# Mutating a minibinder against a bacterial Rrf2 family regulator

The surface covered by this binder brought together three parts of its target, a bacterial Rrf2 family transcriptional regulator: the end of an early helix with its acidic loop, a loop from the middle of the chain, and the C-terminal helix. The binder was a helical protein of 91 residues.

Target sequence: MINSRLAVAIHILSLISTDERASSDMIAGSVNTNPVVVRRTISQLKKAGILTSRAGVPGASLKKDPSEITLLEVYRAVQNKEELFAVHDNPNPDCPVGKNIQRALDETFGSVQRAMENELASKSLYDVMNHLFC

Starting binder sequence: SLAAEVVALIDYILARADSKYIRMVLEKIRKHVRKGSAESNEKVFMNRRLLANAARKEKDPRMKRLLNRAVRMIKRYLRQNYRKHGQKFND

The two are predicted to dock like this:
Amino acid sequence: MINSRLAVAIHILSLISTDERASSDMIAGSVNTNPVVVRRTISQLKKAGILTSRAGVPGASLKKDPSEITLLEVYRAVQNKEELFAVHDNPNPDCPVGKNIQRALDETFGSVQRAMENELASKSLYDVMNHLFC
Amino acid sequence: SLAAEVVALIDYILARADSKYIRMVLEKIRKHVRKGSAESNEKVFMNRRLLANAARKEKDPRMKRLLNRAVRMIKRYLRQNYRKHGQKFND
């Protein structure tokens, strides 16, 4: 279930891109999830500046074109950091191996995180919607 | 043919459109209309909806009318080309 939040967010954004009046109930039916999850995800996307709403108008709309929305900013809007990488707490600071292992793991996980973020930054919502593998 | 009419209207719009996004969507539609395959119909279907959404937001009334005309013509193309390939068109 790693990254299911990202997949749900992409699905929601794709529906809104093609029908800005889609209700949270319609979206929840399409994603096969409950409307509470949809509303939470929409709220996260609004907070990140990806979605916006207008007073007195139901629904949400994209704040920018699908080609300008990177998968990285969607990921950052909805991802819980704790779900991707866990580091064991509090190795023995008086142990040379424990101290060095913490640094080595931090550097390795940091490198993996940066590589993933670079890939997500290179892809847009429009790219996913078009299934570039024609 | 309807495909040729769609391509001609897209080319006319591309000569006048400044939006990178609108140009990208139109170019994708043109590519897949030229292919005319069953798989290409799904790409045209999705991009037509994106074009309609862009047309709704368009501020220039001349460009808006052109985009809406393109959306309608592409819909007619899709209805015909889905039938040609035994696919169900459900807009």
């Amino acid at each position: 279930m790693i990254n299911s939040r990202l997949a749900v967010a992409i699905h929601i954004l794709s529906l809104i891109s093609t029908d800005e009046r889609a209700s949270s109930d319609m979206i929840a039916g399409s994603v096969n999830t409950n409307p509470v999850v949809v509303r939470r995800t929409i709220s996260q996307l609004k907070k990140a500046g990806i979605l916006t709403s207008r007073a007195g108008v139901p629904g949400a709309s994209l704040k920018k074109d699908p080609s300008e929305i990177t998968l990285l900013e969607v990921y950052r809007a909805v991802q819980n950091k704790e779900e991707l990488f866990a580091v064991h707490d509090n190795p023995n600071p008086d142990c040379p191996v424990g101290k060095n292992i913490q640094r080595a793991l931090d550097e390795t996980f940091g490198s993996v995180q940066r590589a993933m973020e670079n890939e997500l930054a290179s892809k847009s919502l429009y790219d996913v919607m078009n299934h570039l593998f024609c | 043919s309807l495909a040729a009419e769609v391509v001609a209207l897209i080319d006319y719009i591309l000569a006048r459109a400044d939006s990178k996004y609108i140009r990208m969507v139109l170019e994708k539609i043109r590519k897949h209309v030229r292919k005319g395959s069953a798989e290409s119909n799904e790409k045209v279907f999705m991009n037509r909806r994106l074009l309609a959404n862009a047309a709704r937001k368009e501020k220039d009334p001349r460009m808006k009318r052109l985009l809406n005309r393109a959306v309608r013509m592409i819909k007619r193309y899709l209805r015909q080309n889905y039938r040609k390939h035994g696919q169900k068109f459900n807009d």

At the start, binder helix 2 lay against target Asp65, Pro66, Ser67 and Tyr126, while binder helix 3 ran from target Cys134 and Asn130 across to Ser17 and Glu20. Nothing was measured in a laboratory: the structures were predicted, and each effect was judged from the computed interface. Each design was made from the best one so far, called the working design.

## Design 1: Y21T

Binder Tyr21, on helix 2, rested against target Asp65 and Pro66. Replacing it with threonine greatly reduced predicted binding. The variant could not be placed reliably, which suggests that the starting interface depended on the ring's bulk.

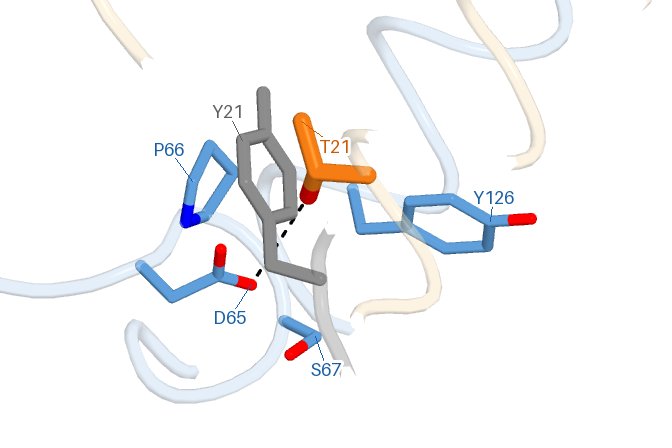
Y21T beside target Asp65, Pro66, Ser67 and Tyr126, with the old side chain gray, the new one orange and target residues blue. Each close-up shows one of several predicted models, with close polar atoms joined by dashes; the text goes by what most predictions agree on, which may be fewer bonds.

## Design 2: K43Y

On helix 3, binder Lys43 hydrogen-bonded to the backbone of target Asn130 and lay against that residue and Cys134. The tyrosine variant underperformed badly in silico. Its position was uncertain, but a rigid ring may be unable to follow lysine's flexible path to the backbone.

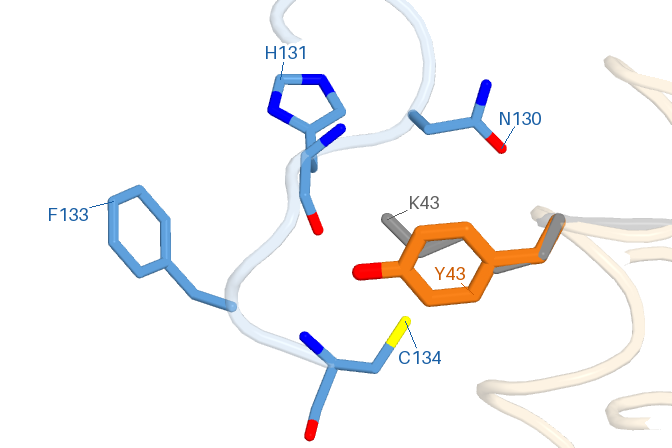
K43Y laid onto the earlier pose, with target Asn130, His131, Phe133 and Cys134.

## Design 3: N47E

Binder Asn47, on helix 3, formed hydrogen bonds with target Tyr126 and Asn130. Glutamate left predicted binding essentially unchanged and was not kept. It still bonded to target Tyr126 and also packed against it, so the lost bond to Asn130 was probably dispensable or compensated.

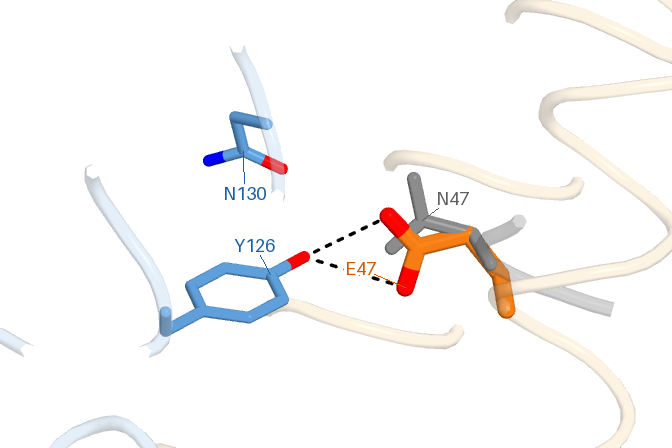
N47E with target Tyr126 and Asn130.

## Design 4: M46H

Binder Met46, on helix 3, leaned on target Met129 and Asn130. With histidine there, the design was predicted to bind more weakly. No dependable arrangement emerged; a polar ring is plausibly a poor substitute for a pliable, nonpolar chain here.

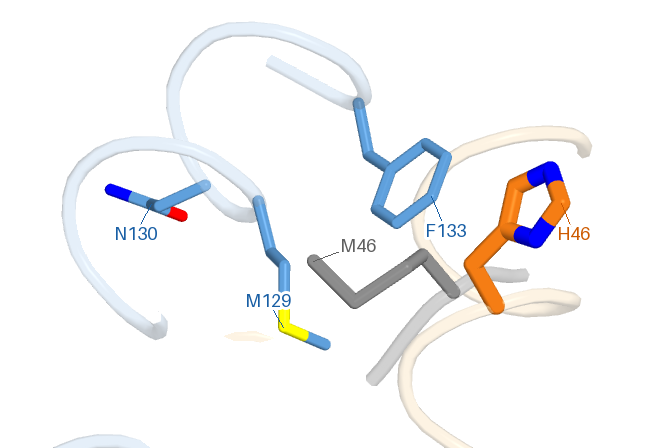
M46H with target Met129, Asn130 and Phe133.

## Design 5: Y21F

This mutation removed the hydroxyl from binder Tyr21, next to target Asp65 and Pro66. Predicted binding stayed about level, and tyrosine remained. Phenylalanine kept those contacts and also reached target Ser67 and Tyr126, implying that the ring mattered more than its hydroxyl in this pose.

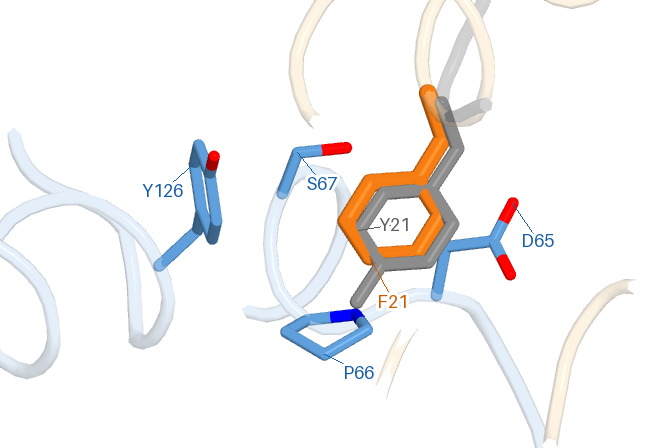
Y21F with target Asp65, Pro66, Ser67 and Tyr126.

## Design 6: V25A

Binder Val25, on helix 2, touched target Tyr126. Shortening it to alanine reduced predicted binding. The complex became uncertain, perhaps because alanine covered too little of the target's aromatic ring.

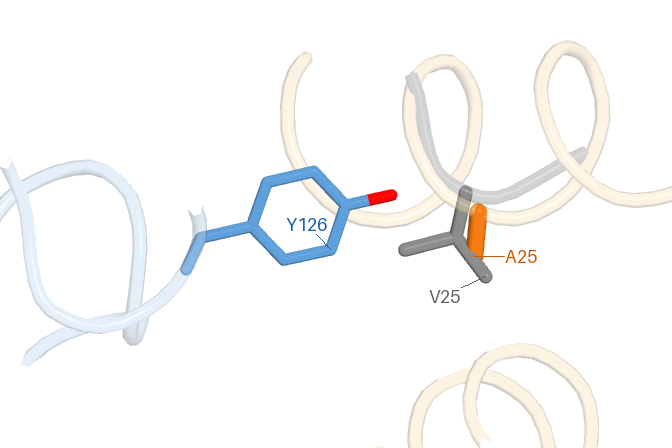
V25A superimposed on the earlier pose, with target Tyr126.

## Design 7: M46F+L50F+N53T

Along binder helix 3, Met46 contacted target Met129 and Asn130, and Leu50 contacted target Ser17, Tyr126 and Met129. Binder Asn53 bonded to the backbone of target Ser17 and touched Glu20. The combination underperformed in silico and had no trustworthy placement. Crowding by the rings or loss of the backbone bond could be responsible, but the effects could not be separated.

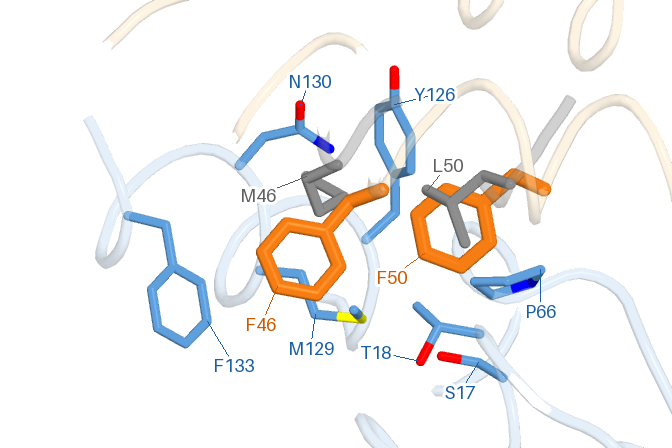
L50F and M46F with target Ser17, Thr18, Pro66, Tyr126, Met129, Asn130 and Phe133.

## Design 8: N47L

Binder Asn47, hydrogen-bonded to target Tyr126 and Asn130, became leucine, similar in size but nonpolar. Predicted binding improved, and this became the working design.

The binder shifted, and its Leu47 settled against target Phe133. Binder Lys20 now met target Tyr126, binder Tyr21 met target Met129, and binder Met24 traded target Ser67 for Asn130. Binder Lys43 stopped packing against target Cys134. The gain probably came from a hydrophobic contact with the target's phenylalanine together with the reseating of helix 2.

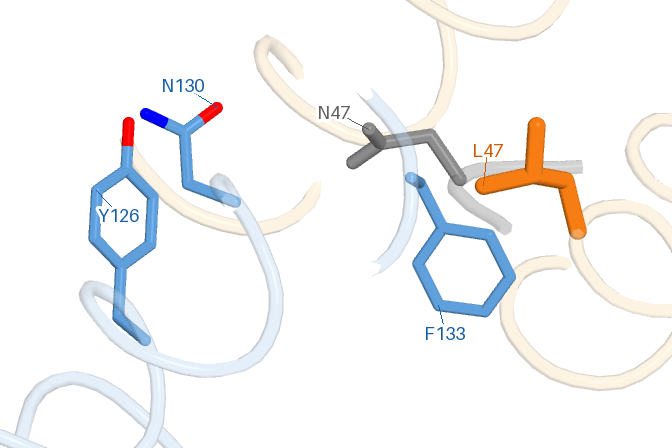
N47L with target Tyr126, Asn130 and Phe133.

## Design 9: L47F

The binder's new Leu47, lying against target Phe133, was enlarged to phenylalanine. Predicted binding fell sharply. No reliable complex formed in the prediction, possibly because a space suited to leucine could not hold a ring.

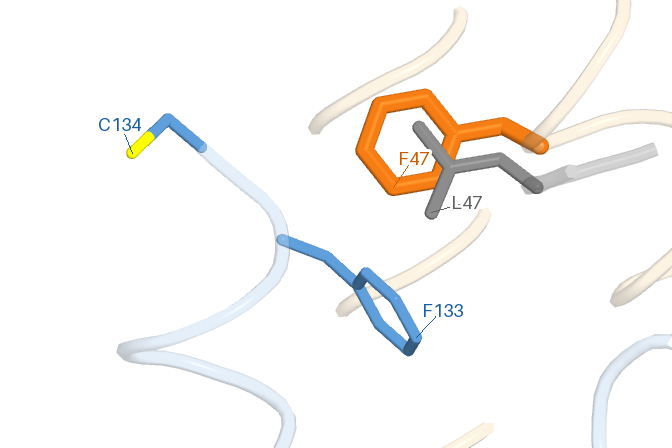
L47F with target Phe133 and Cys134.

## Design 10: R49T

Binder Arg49, on helix 3, lay along target Thr18 and hydrogen-bonded to its backbone. The threonine variant was predicted to bind more weakly. It kept the packing but lost the bond, probably for lack of reach, and binder Tyr21 also lost touch with target Met129.

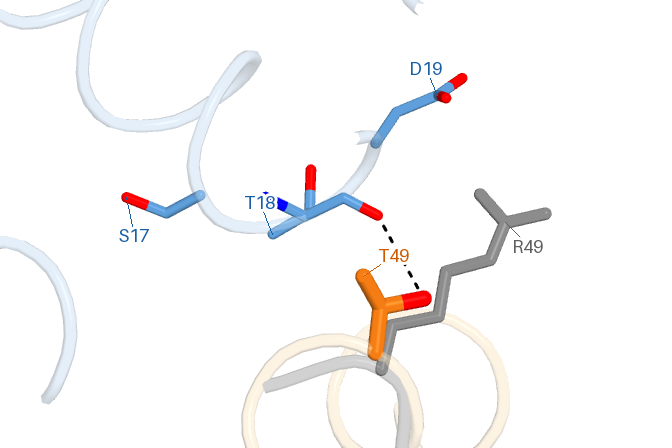
R49T with target Ser17, Thr18 and Asp19.

## Design 11: Y21Q

Binder Tyr21 now contacted target Asp65, Pro66 and Met129. Glutamine underperformed by a wide margin in silico. Its contacts could not be established, but a flexible polar chain may have given up the ring's packing without securing anything in exchange.

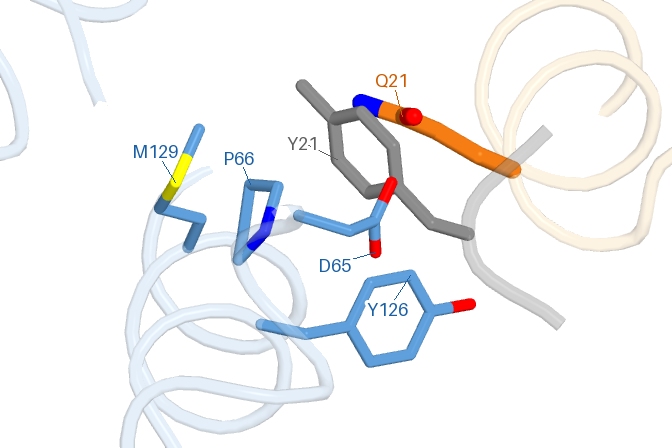
Y21Q with target Asp65, Pro66, Tyr126 and Met129.

## Design 12: Y21T

Binder Tyr21, still against target Asp65, Pro66 and Met129, was changed to threonine. The variant outperformed the working design in silico and replaced it, carrying Y21T+N47L forward.

Binder Thr21 hydrogen-bonded to target Asp65 while touching Pro66, a pairing that suits a short side chain with both a hydroxyl and a methyl group. The same mutation had greatly reduced predicted binding in design 1. Only N47L distinguished the backgrounds, so the shifted pose probably put threonine where it could be useful.

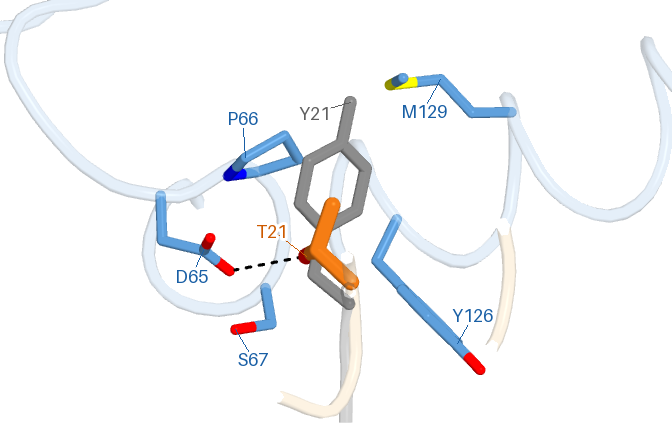
Y21T with target Asp65, Pro66, Ser67, Tyr126 and Met129.

## Design 13: T21V+K28Y+H32R

On helix 2, binder Thr21 bonded to target Asp65 and touched Pro66, binder Lys28 bonded to target Asn130 and touched Phe133, and binder His32 bonded to the backbone of target Phe133. Together the mutations greatly reduced predicted binding. The binder had no clear placement. Valine lacks threonine's hydroxyl, but either accompanying mutation could also have disrupted the hydrogen bonding.

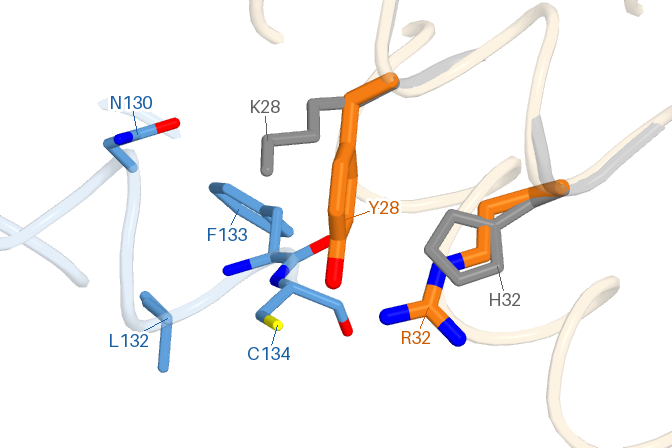
K28Y and H32R laid onto the earlier pose, with target Asn130, Leu132, Phe133 and Cys134.

## Design 14: K20D+T21K+K28I

Binder Lys20 rested on target Tyr126, binder Thr21 engaged target Asp65 and Pro66, and binder Lys28 engaged target Asn130 and Phe133. This design was predicted to bind far more weakly. With its geometry unresolved, no single cause could be assigned, though offering a lysine to target Asp65 evidently did not offset the losses.

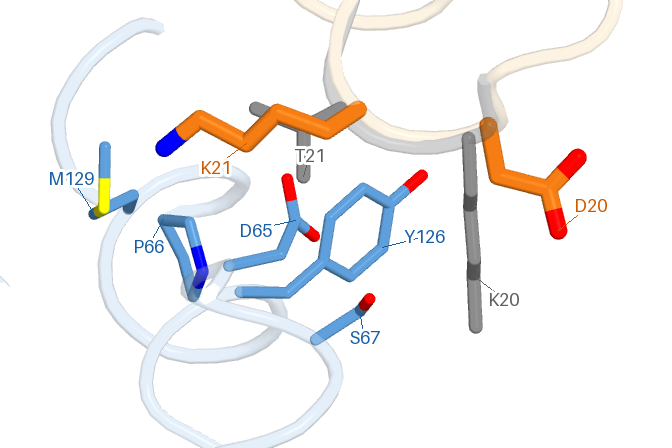
T21K and K20D overlaid on the earlier pose, with target Asp65, Pro66, Ser67, Tyr126 and Met129.

## Design 15: M24L+R49V+K57R

Binder Met24, on helix 2, spanned target Tyr126, Met129 and Asn130. On helix 3, binder Arg49 formed a salt bridge with target Asp19, and binder Lys57 bonded to the backbone of target Leu62. Predicted binding dropped steeply.

Binder Leu24 retained only target Tyr126, and binder Val49 touched target Ser17 and Thr18 with no charge to offer. Binder Arg57 lay against target Lys64 and formed a salt bridge with Asp65. Contacts also changed at binder Lys20, Thr21, Lys28 and Lys43. Thinner packing and the missing bridge to target Asp19 may have outweighed the gains, although no mutation was isolated.

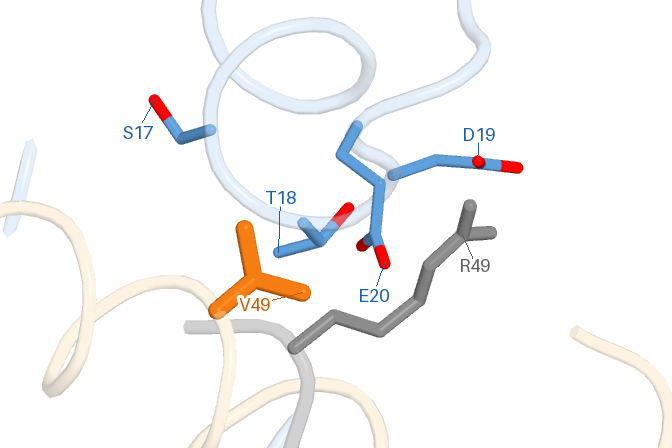
R49V with target Ser17, Thr18, Asp19 and Glu20.

## Design 16: L50A

Binder Leu50 sat among target Ser17, Thr18, Met129 and Phe133. Alanine made little difference to predicted binding and was not adopted. It only grazed target Ser17 and Thr18, suggesting that leucine contributed less than its central location implied.

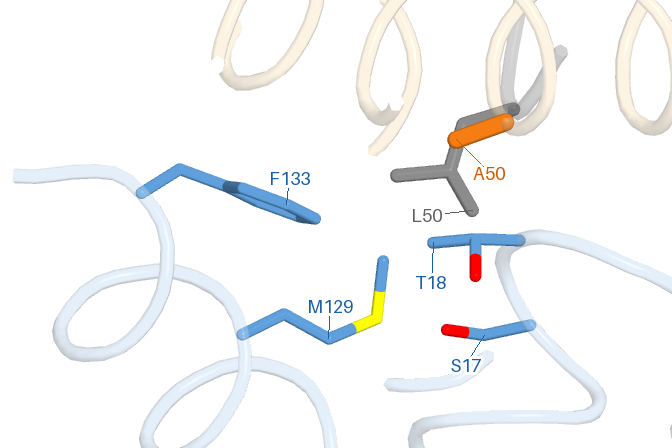
L50A with target Ser17, Thr18, Met129 and Phe133.

## Design 17: K43A

In the working design, binder Lys43 hydrogen-bonded to the backbone of target Cys134. Trimming it to alanine reduced predicted binding. Alanine made no lasting contact. Binder His32 picked up a bond to that backbone and binder Met46 reached target Thr18, but these apparently did not replace lysine's hold on the target's end.

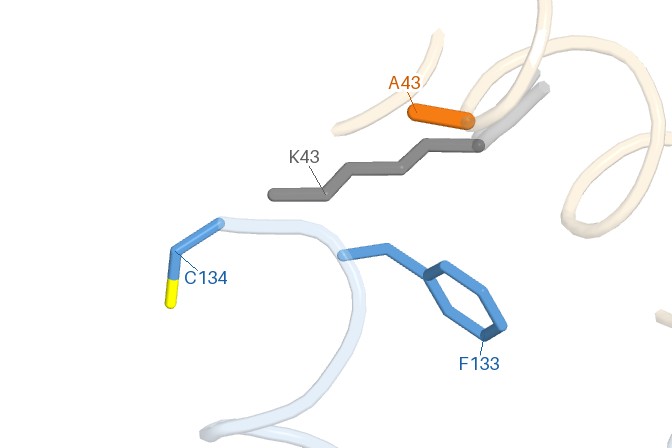
K43A with target Phe133 and Cys134.

## Design 18: I10V+L50Y+I74T

Binder Ile10 on helix 1 and Ile74 on helix 4 had no consistent target contact, whereas binder Leu50 met target Ser17, Thr18, Met129 and Phe133. The variant was predicted to bind more tightly, and all three mutations entered the working design.

Binder Tyr50 touched target Ser17, Pro66 and Met129, linking the separate parts of the site. Binder Met24 and Lys43 gained packing against target Phe133, while binder Lys28 lost its packing against target Asn130. Tyrosine's reach is a plausible explanation, but binder Val10 and Thr74, still without lasting target contacts, could have acted through the fold.

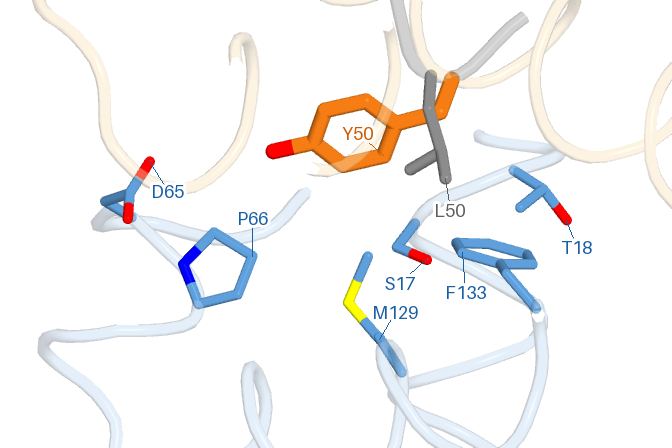
L50Y with target Ser17, Thr18, Asp65, Pro66, Met129 and Phe133.

## Design 19: T21F

Binder Thr21, bonded to target Asp65 and touching Pro66, became phenylalanine. The design underperformed heavily in silico.

The ring contacted target Pro66, Tyr126 and Met129 but could not supply the hydrogen bond. Binder Tyr50 left target Pro66 for Thr18, Phe133 and the backbone of Ser14, and binder Met24 and Lys43 lost target Phe133. A ring tolerated in the starting design may now have competed with binder Tyr50 for space.

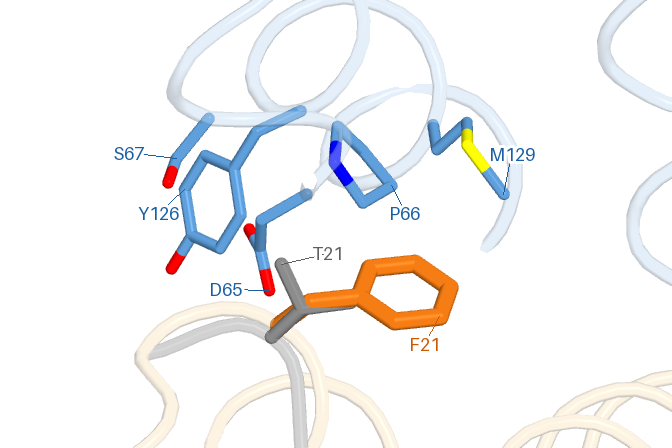
T21F with target Asp65, Pro66, Ser67, Tyr126 and Met129.

## The final design: I10V+Y21T+N47L+L50Y+I74T

Design 18 was the best overall. It far outperformed the starting binder in silico, and its interface was predicted with confidence.

Final binder sequence: SLAAEVVALVDYILARADSKTIRMVLEKIRKHVRKGSAESNEKVFMLRRYLANAARKEKDPRMKRLLNRAVRMTKRYLRQNYRKHGQKFND

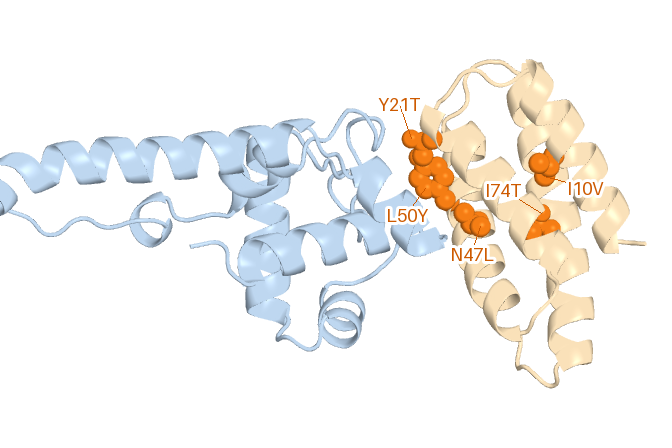
The whole final complex, with the target pale blue, the binder pale orange and side chains that differ from the start as orange spheres.

## What this target wants from a binder

The predictions favored nonpolar packing against the target's C-terminal helix. Binder Met24, Met46 and Leu47 gathered around target Phe133, with the first also covering target Tyr126 and Met129. Position 47 favored leucine over either a polar residue or phenylalanine. Position 50 tolerated alanine, while tyrosine spanned the site as part of a favorable combination.

Around that patch, they favored polar side chains of suitable length. Once Leu47 was present, binder position 21 did best with threonine facing target Asp65. Long, basic binder residues suited the edges, with Lys43 reaching the backbone of target Cys134 and Arg49 reaching target Thr18 and Asp19. Binder Arg56 and Lys57 also paired with target Glu20, though neither was tested alone.

The predictions argued against shortening binder Lys43 or Arg49 and, in the starting pose, against alanine at 25, tyrosine at 43 or histidine at 46. At position 21, glutamine was disfavored after the pose shifted, as was phenylalanine in the final background, so the preferred side chain there depended on how the rest of the binder sat.